The target was a resolvase protein from Bacillota, and the sequence used may represent a single domain of it.

Target sequence: MSSVKFGYMRVSTFDQNLDRQEQQLKEVGCEQIFYEKITGTKRDRPELNRMLEFLRPGDTVIVTDLTRLSCSTKDLLEITELIATKGAHLQSLKES

The site covered two helical stretches and nearby loops, where hydrophobic side chains lay among polar and charged ones. The binder was an antibody Fv, numbered here sequentially along each chain.

Starting design: VH: QVQLVQSGAELKKPGSSVKVSCKASGYTFTSILLNWVKQAPGQGLEWIGRITPLFDSKHYNQDFKDKATLTVDKSTNTAYMELSSLRSEDTAVYYCAREKAGYFDDWGQGTLVTVSS VL: DIQMTQSPSTLSASVGDRVTITCKASENINSWLSWYQQKPGKAPKLLIYGASTLQTGVPSRFSGSGSGTDFTLTISSLQPDDFATYYCGQVYGLSATFGQGTKVEVK

In silico complex, binder last:
């Protein structure tokens, strides 16, 4: 079984170049992209949760930059730790 | 120090329910995966289900879908498993375990649930 | 679900013996297999993860090998502390599953 690349995009109430983000994720080989609408609470992340349900050891989560996961340092650390707990990798296109 | 501590043994009558607790200490509760495992007397290990505290999300073994209910209380770093409509075949030791990278690296001490007629 | 078939069910051995336990997965799980040791009245204890990596504190007489569907736990020279039941397990699929267990008992 080969590793899967999952893209994750987060949409705010302000429009932020969604077409460019999606194209970048497709260009790096994401097989499935999850689109999250921000509703103002940390608990309103059904698409991130769905992605984690599919995540297997060796898979990779790809975001265009880390702020797509969260703008909060604490929240980002929690999500990053959970991805690592699943045995998966996190890659940010901007920070890497 | 990571530690999982479970509630004490339970003696129950058929038809009742039981709620087993698993208190996690020494790590960030919202960034782990907690699993429950059944071991009937003299038997092997049988996975019940998983809960992801960050999202309060659950995945159940089909055989336990109508038997077990998994919950968490993030304010106390405690996971719970409730078993309903208890029968004699529910007599077992029940473990909670932390999942990491495709394995269970830390296990609670186990909770014996005895269902007697 | 991914089924794990473990053999033998029971193994009689003497101190100093080389012990081999096998585990077969019903589908490819790459190297995402773990081995657990359990003694009576105790919780299972992780011995090996990723098919071959020893958990901290596990004696070097334990080793694991295999990938894909076929996996082996080996105890190079059995010690008195090693009489126990051993389980393989996987969490590669959405559901976790375990082998039926192998009881290693004194001959």
């Amino acid at each position: 079984m080969s590793s899967v690349k999952f893209g994750y995009m987060r949409v705010s109430t302000f429009d932020q170049n969604l077409d460019r983000q999606e194209q970048q994720l497709k260009e790096v080989g994401c097989e499935q992209i999850f689109y999250e609408k921000i509703t103002g609470t940390k608990r309103d992340r059904p698409e991130l949760n769905r992605m984690l349900e599919f995540l297997r050891p060796g898979d990779t989560v790809i975001v265009t930059d880390l702020t797509r996961l969260s703008c909060s340092t604490k929240d980002l650390l929690e999500i990053t730790e959970l991805i690592a707990t699943k045995g998966a990798h996190l890659q940010s296109l901007k920070e890497s | 120090q990571v530690q999982l501590v479970q509630s004490g043994a339970e003696l129950k009558k058929p038809g009742s329910s039981v709620k087993v607790s698993c208190k996690a200490s020494g790590y960030t509760f919202t960034s782990i995966l907690l699993n429950w495992v059944k071991q009937a007397p003299g038997q092997g290990l049988e996975w019940i289900g998983r809960i992801t505290p960050l999202f309060d999300s659950k995945h159940y073994n089909q055989d336990f879908k109508d038997k077990a209910t998994l919950t968490v209380d993030k304010s106390t770093n405690t996971a719970y498993m409730e078993l309903s409509s208890l029968r004699s075949e529910d007599t077992a030791v029940y473990y909670c375990a932390r999942e990491k990278a495709g394995y269970f690296d830390d296990w609670g001490q186990g909770t014996l649930v005895t269902v007697s007629s | 679900d991914i089924q794990m078939t473990q053999s033998p069910s029971t193994l009689s051995a003497s101190v100093g013996d080389r012990v081999t336990i096998t585990c077969k997965a019903s589908e490819n799980i790459n190297s995402w297999l773990s081995w657990y040791q359990q003694k009576p009245g105790k919780a299972p204890k992780l011995l090996i993860y990723g098919a071959s990596t020893l958990q901290t504190g596990v004696p070097s007489r334990f080793s694991g090998s295999g990938s894909g569907t076929d996996f082996t736990l080996t105890i190079s020279s059995l010690q008195p502390d090693d009489f126990a039941t051993y389980y393989c397990g996987q969490v590669y699929g959405l559901s976790a599953t375990f082998g039926q267990g192998t009881k290693v008992e004194v001959k």

All structures were predicted, and every binding outcome was computed from them rather than measured.

At the start, heavy-chain Leu33, Thr52, Leu54 and Phe55 gathered around target Leu82. Heavy-chain Thr30, Ser31 and Ser57 hydrogen-bonded to target Glu78, Glu81 and Asn49, respectively, while light-chain Trp32 and Tyr92 rested against target Pro57. Each mutant was made from, and compared with, the best design so far, called the incumbent.

## Heavy-chain position 52

Replacing heavy-chain threonine 52 with isoleucine was predicted to be deleterious. The threonine had packed against target Leu82, whereas the mutant could not be placed reliably on the target. Isoleucine is larger and lacks the hydroxyl, so crowding or lost polarity may have mattered, but there were no dependable new contacts to show which.

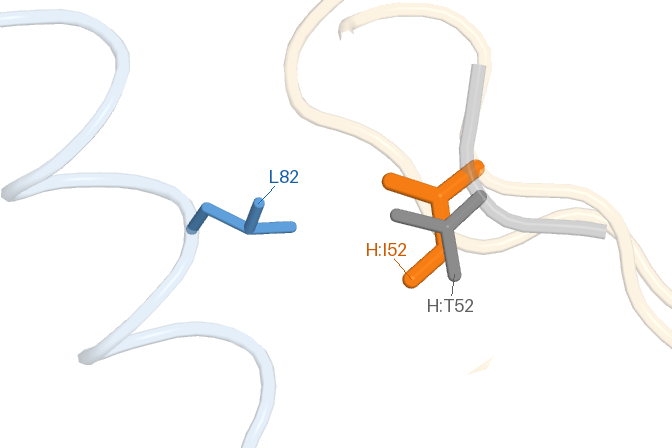
Heavy-chain threonine 52 to isoleucine beside target Leu82, with the old side chain gray, the new one orange and the target blue. Only one of the repeated predictions is pictured each time, with dashes for its possible hydrogen bonds; the text follows the consensus of the predictions, so the two can differ.

## Heavy-chain position 55

Predicted affinity was higher after changing heavy-chain phenylalanine 55 to isoleucine, and this mutant became the incumbent. Isoleucine gave up the ring's contact with target Leu48 but kept Asn49, Leu52 and Leu82.

Nearby, heavy-chain Ser57 gained packing and a hydrogen bond with target Glu53. Heavy-chain Ser31 exchanged its hydrogen bonds to target Glu81 and Thr85 for one to the Glu78 backbone, and heavy-chain Arg50 no longer sat close to the similarly charged target Lys86. The smaller hydrophobic side chain probably let the surrounding loops settle more favorably.

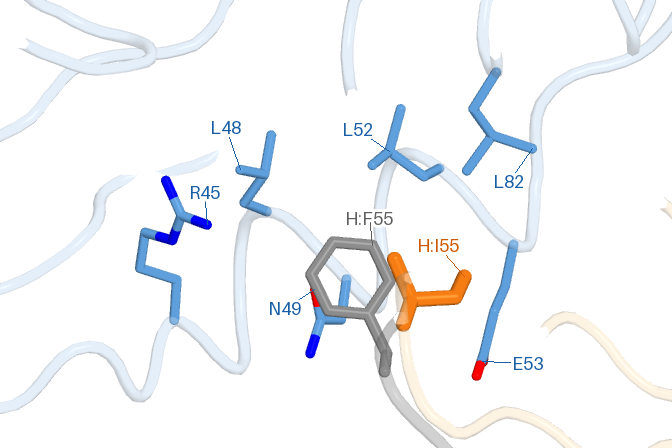
Heavy-chain phenylalanine 55 to isoleucine, with target Leu48, Asn49, Leu52, Glu53 and Leu82.

## Heavy-chain positions 55 and 103

Two heavy-chain replacements, isoleucine 55 to serine and tyrosine 103 to arginine, were together predicted to diminish binding greatly. Serine retained only target Asn49, leaving Leu52 and Leu82, and neither residue at heavy-chain position 103 touched the target consistently. Heavy-chain Ser31 switched its hydrogen bonding from target Glu78 to Thr85, and light-chain Tyr92 lost a backbone hydrogen bond to target Arg56. Lost hydrophobic packing was a plausible cause, although the replacements were not tested separately.

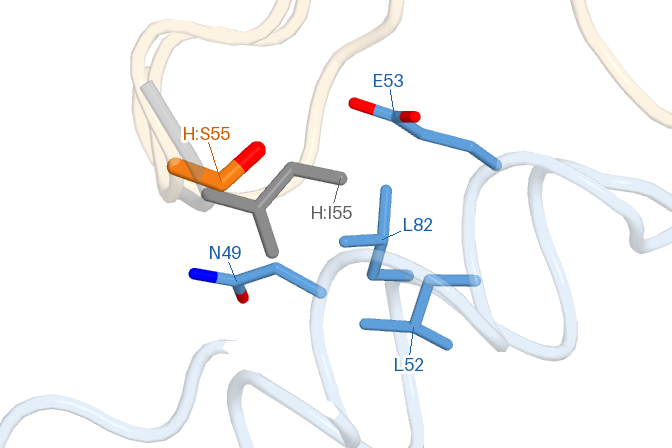
Heavy-chain isoleucine 55 to serine, with target Asn49, Leu52, Glu53 and Leu82.

## Heavy-chain position 100

Changing heavy-chain lysine 100 to tyrosine was predicted to boost binding, and the replacement was carried forward. Lysine had only grazed target Thr85, whereas tyrosine packed against it. Heavy-chain Ile55 also picked up contact with target Glu53. A broad, rigid ring likely covered the helix surface better than a flexible, charged side chain.

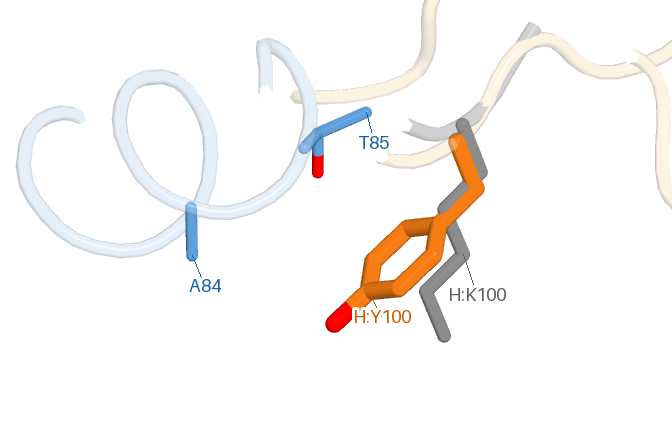
Heavy-chain lysine 100 to tyrosine, beside target Ala84 and Thr85.

## Heavy-chain position 102

Heavy-chain glycine 102 to valine was predicted to be neutral, so the incumbent stayed. Valine turned a marginal contact with target Pro57 into packing, and heavy-chain His59 gained a hydrogen bond to target Glu53. However, heavy-chain Leu33 and Ser57 lost their respective packing against target Leu82 and Glu53, and light-chain Trp32 lost its hydrogen bond to the target Pro57 backbone. Gains and losses appeared to cancel.

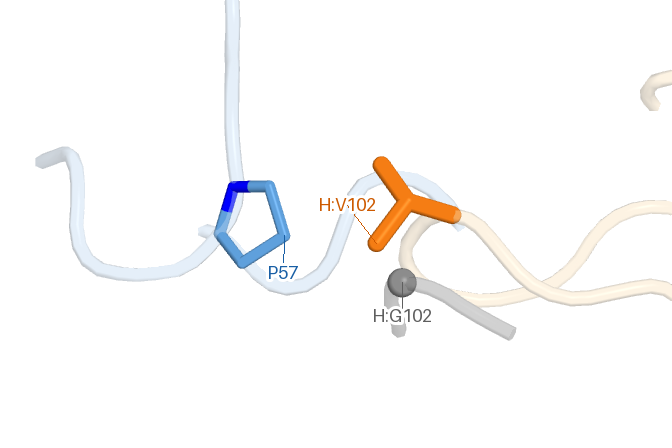
Heavy-chain glycine 102 to valine, next to target Pro57.

## Heavy-chain position 33

Predicted affinity was essentially unchanged by heavy-chain leucine 33 to methionine, and leucine was retained. Both side chains lay against target Leu82, Thr85 and Lys86, suggesting that either medium-sized hydrophobic residue could fill this space.

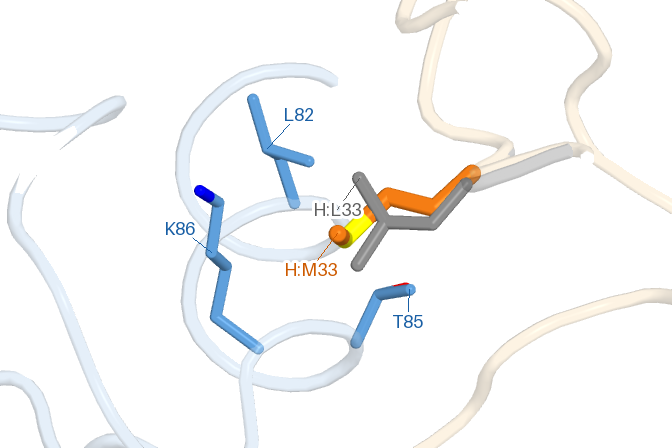
Heavy-chain leucine 33 to methionine, with target Leu82, Thr85 and Lys86.

## Heavy-chain positions 30 and 33

Combining heavy-chain threonine 30 to asparagine with heavy-chain leucine 33 to arginine gave much lower predicted affinity. The threonine had hydrogen-bonded to target Glu78, and the leucine had covered target Leu82, Thr85 and Lys86. The mutant adopted a different pose, in which asparagine brushed target Tyr35 and Glu47 and arginine formed a salt bridge with target Glu22. A charge in the hydrophobic cluster may have disfavored the original pose, but neither replacement could be blamed alone.

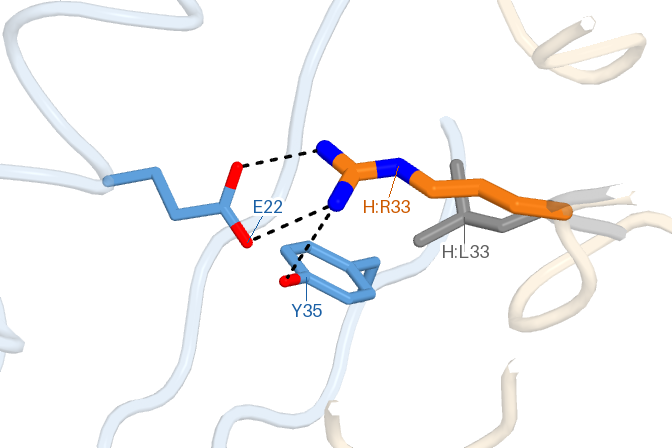
Heavy-chain leucine 33 to arginine near target Glu22 and Tyr35, with the old binder laid onto the new pose.

## Heavy-chain position 103 and light-chain position 31

The pairing of heavy-chain tyrosine 103 to arginine with light-chain serine 31 to lysine was predicted to be beneficial, and both entered the incumbent. Neither position had a persistent target contact before or after, and the only gain was packing between heavy-chain Tyr100 and target Ala84. The contacts left the improvement largely unexplained, and credit could not be divided. The arginine's presence here did suggest that serine at heavy-chain position 55 had been the liability in their earlier pairing.

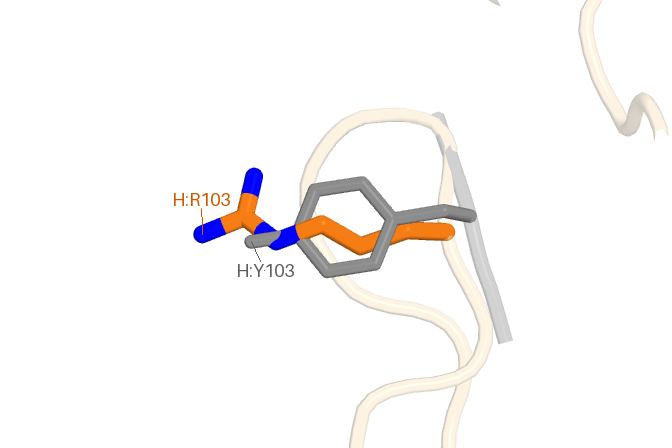
Heavy-chain tyrosine 103 to arginine, with no target residue close enough to be drawn.

## Heavy-chain position 57

Heavy-chain serine 57 to aspartate was predicted to be strongly deleterious. Serine had packed against and hydrogen-bonded to target Glu53, but the mutant yielded no trustworthy pose. Aspartate would put a larger, negatively charged group beside that glutamate while removing a hydrogen-bond donor, which could account for the result.

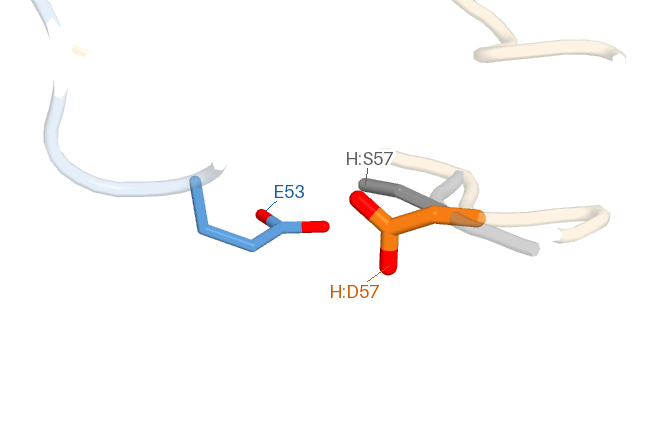
Heavy-chain serine 57 to aspartate beside target Glu53, with the mutant laid onto the earlier design's pose.

## Heavy-chain positions 33 and 55

Predicted affinity was far lower for the mutant carrying heavy-chain leucine 33 to tyrosine and heavy-chain isoleucine 55 to methionine. Both original residues had touched target Leu82, with leucine also reaching target Thr85 and Lys86, and isoleucine target Asn49, Leu52 and Glu53. The mutant's placement was uncertain. A bulky ring and a longer side chain may have overfilled the cluster, though their separate effects remained unknown.

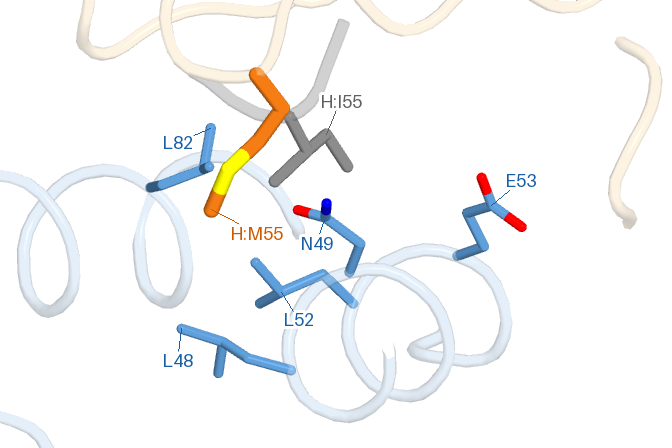
Heavy-chain isoleucine 55 to methionine, with target Leu48, Asn49, Leu52, Glu53 and Leu82.

## Heavy-chain position 52 revisited

Changing heavy-chain threonine 52 to aspartate was predicted to diminish binding sharply. Threonine's contact with target Leu82 gave way to a complex with no well-defined arrangement. Burying a carboxylate against leucine would be costly, but hydrophobic isoleucine had also fared poorly, so the position seemed to favor threonine's combination of small size and uncharged polarity.

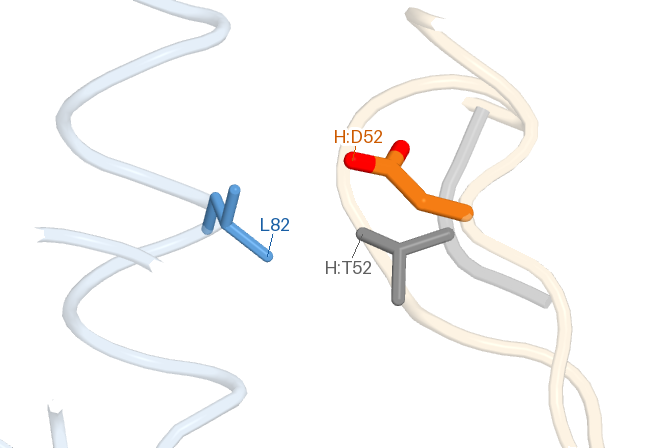
Heavy-chain threonine 52 to aspartate beside target Leu82, with the mutant superimposed on the earlier design's pose.

## Light-chain position 92

Light-chain tyrosine 92 to glutamate lowered predicted affinity. The ring had spanned target Met1, Arg56 and Pro57, whereas glutamate scarcely reached Arg56 and formed no salt bridge. Heavy-chain Thr30 also lost packing against target Glu78, and heavy-chain Arg50 again approached the positive target Lys86. This loop surface apparently rewarded aromatic coverage more than an opposite charge.

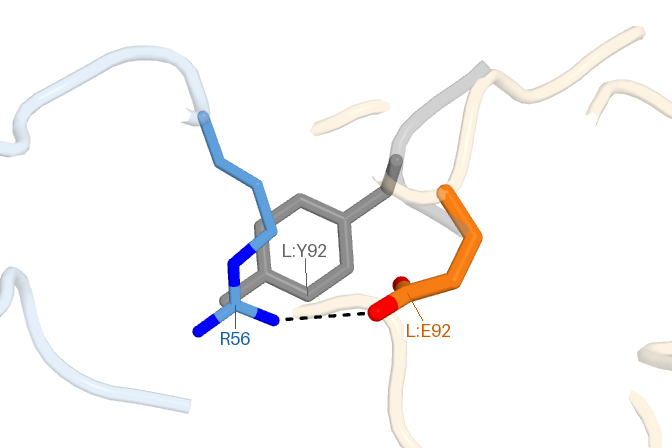
Light-chain tyrosine 92 to glutamate near target Arg56, with the old binder laid onto the new pose.

## Heavy-chain position 101

The replacement of heavy-chain alanine 101 with tyrosine was predicted to be deleterious. The hydrogen bond between its backbone and that of target Thr85 survived, and the ring added packing against target Pro57 and Gly87. However, heavy-chain Tyr100 lost contact with target Ala84. The extra bulk may have disturbed the loop enough to outweigh the new packing.

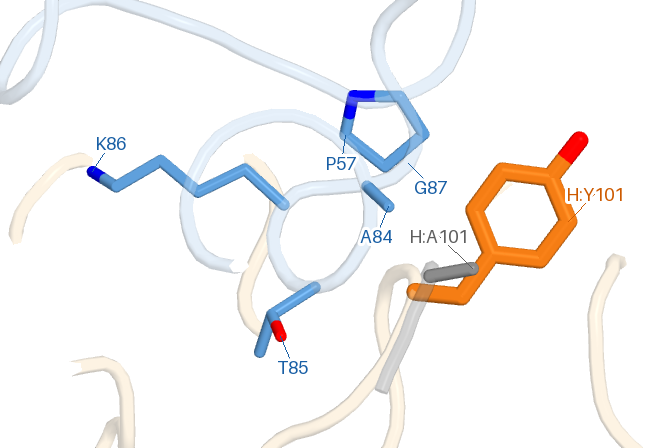
Heavy-chain alanine 101 to tyrosine, with target Pro57, Ala84, Thr85, Lys86 and Gly87.

## Light-chain positions 28 and 92

Together, light-chain asparagine 28 to arginine and light-chain tyrosine 92 to glutamate were predicted to diminish binding. Asparagine had lightly touched target Met1, and tyrosine had covered target Met1, Arg56 and Pro57. Neither new residue held a stable contact, although heavy-chain His59 gained a hydrogen bond to target Glu53. Because the glutamate alone had already lowered predicted affinity, losing the ring was probably sufficient, and the arginine's effect remained unclear.

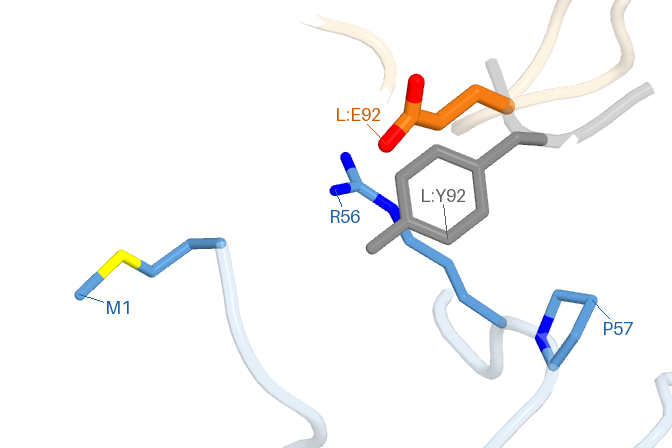
Light-chain tyrosine 92 to glutamate, with target Met1, Arg56 and Pro57.

## Heavy-chain position 57 revisited

With heavy-chain serine 57 changed to arginine, predicted affinity was much lower. Arginine still packed against target Glu53 and formed a salt bridge in place of serine's hydrogen bond, but the pose shifted and heavy-chain Tyr100 left target Ala84. Since both charges fared badly here, the position likely needed a small, neutral hydrogen-bond donor.

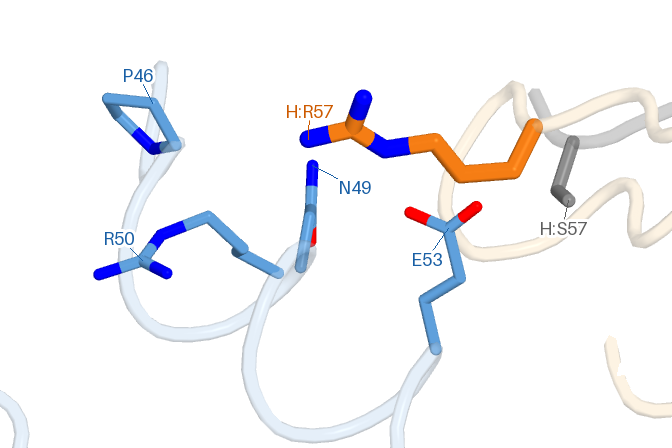
Heavy-chain serine 57 to arginine, with target Pro46, Asn49, Arg50 and Glu53.

## The resulting design

The best design carried heavy-chain phenylalanine 55 to isoleucine, lysine 100 to tyrosine and tyrosine 103 to arginine, plus light-chain serine 31 to lysine. Its predicted affinity was far higher than the starting design's, and its interface was modelled with confidence.

Final design: VH: QVQLVQSGAELKKPGSSVKVSCKASGYTFTSILLNWVKQAPGQGLEWIGRITPLIDSKHYNQDFKDKATLTVDKSTNTAYMELSSLRSEDTAVYYCAREYAGRFDDWGQGTLVTVSS VL: DIQMTQSPSTLSASVGDRVTITCKASENINKWLSWYQQKPGKAPKLLIYGASTLQTGVPSRFSGSGSGTDFTLTISSLQPDDFATYYCGQVYGLSATFGQGTKVEVK

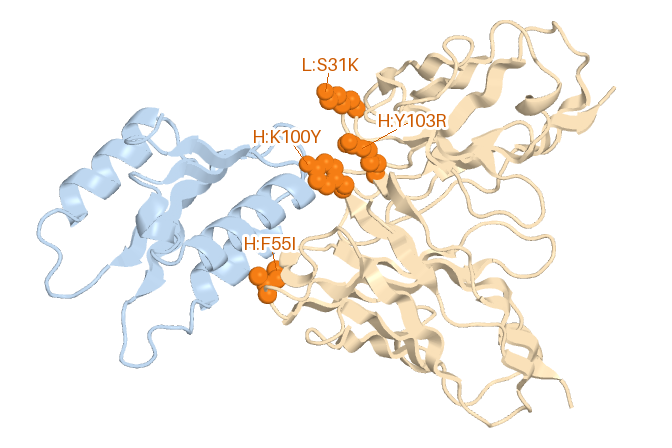
The whole final complex, with the target pale blue, the binder pale orange and side chains that differ from the start as orange spheres.

The predictions favored a closely fitted, uncharged cluster around target Leu82: leucine or methionine at heavy-chain position 33, threonine at 52 and isoleucine at 55, alongside the unvaried Leu54. At its edge, they favored small heavy-chain Ser57 against target Glu53, while heavy-chain Thr30 and Ser31 supplied hydrogen bonds to target Glu78.

Aromatic rings were preferred at heavy-chain position 100, over target Ala84 and Thr85, and at light-chain position 92, over target Met1, Arg56 and Pro57. Alanine sufficed at heavy-chain position 101, where the backbone made the hydrogen bond. Added positive charge was favored only as a pair of replacements outside the direct contacts. The predictions argued against extra bulk at heavy-chain positions 52 and 101, charge within the hydrophobic cluster, and giving up a well-fitting neutral side chain for a possible salt bridge.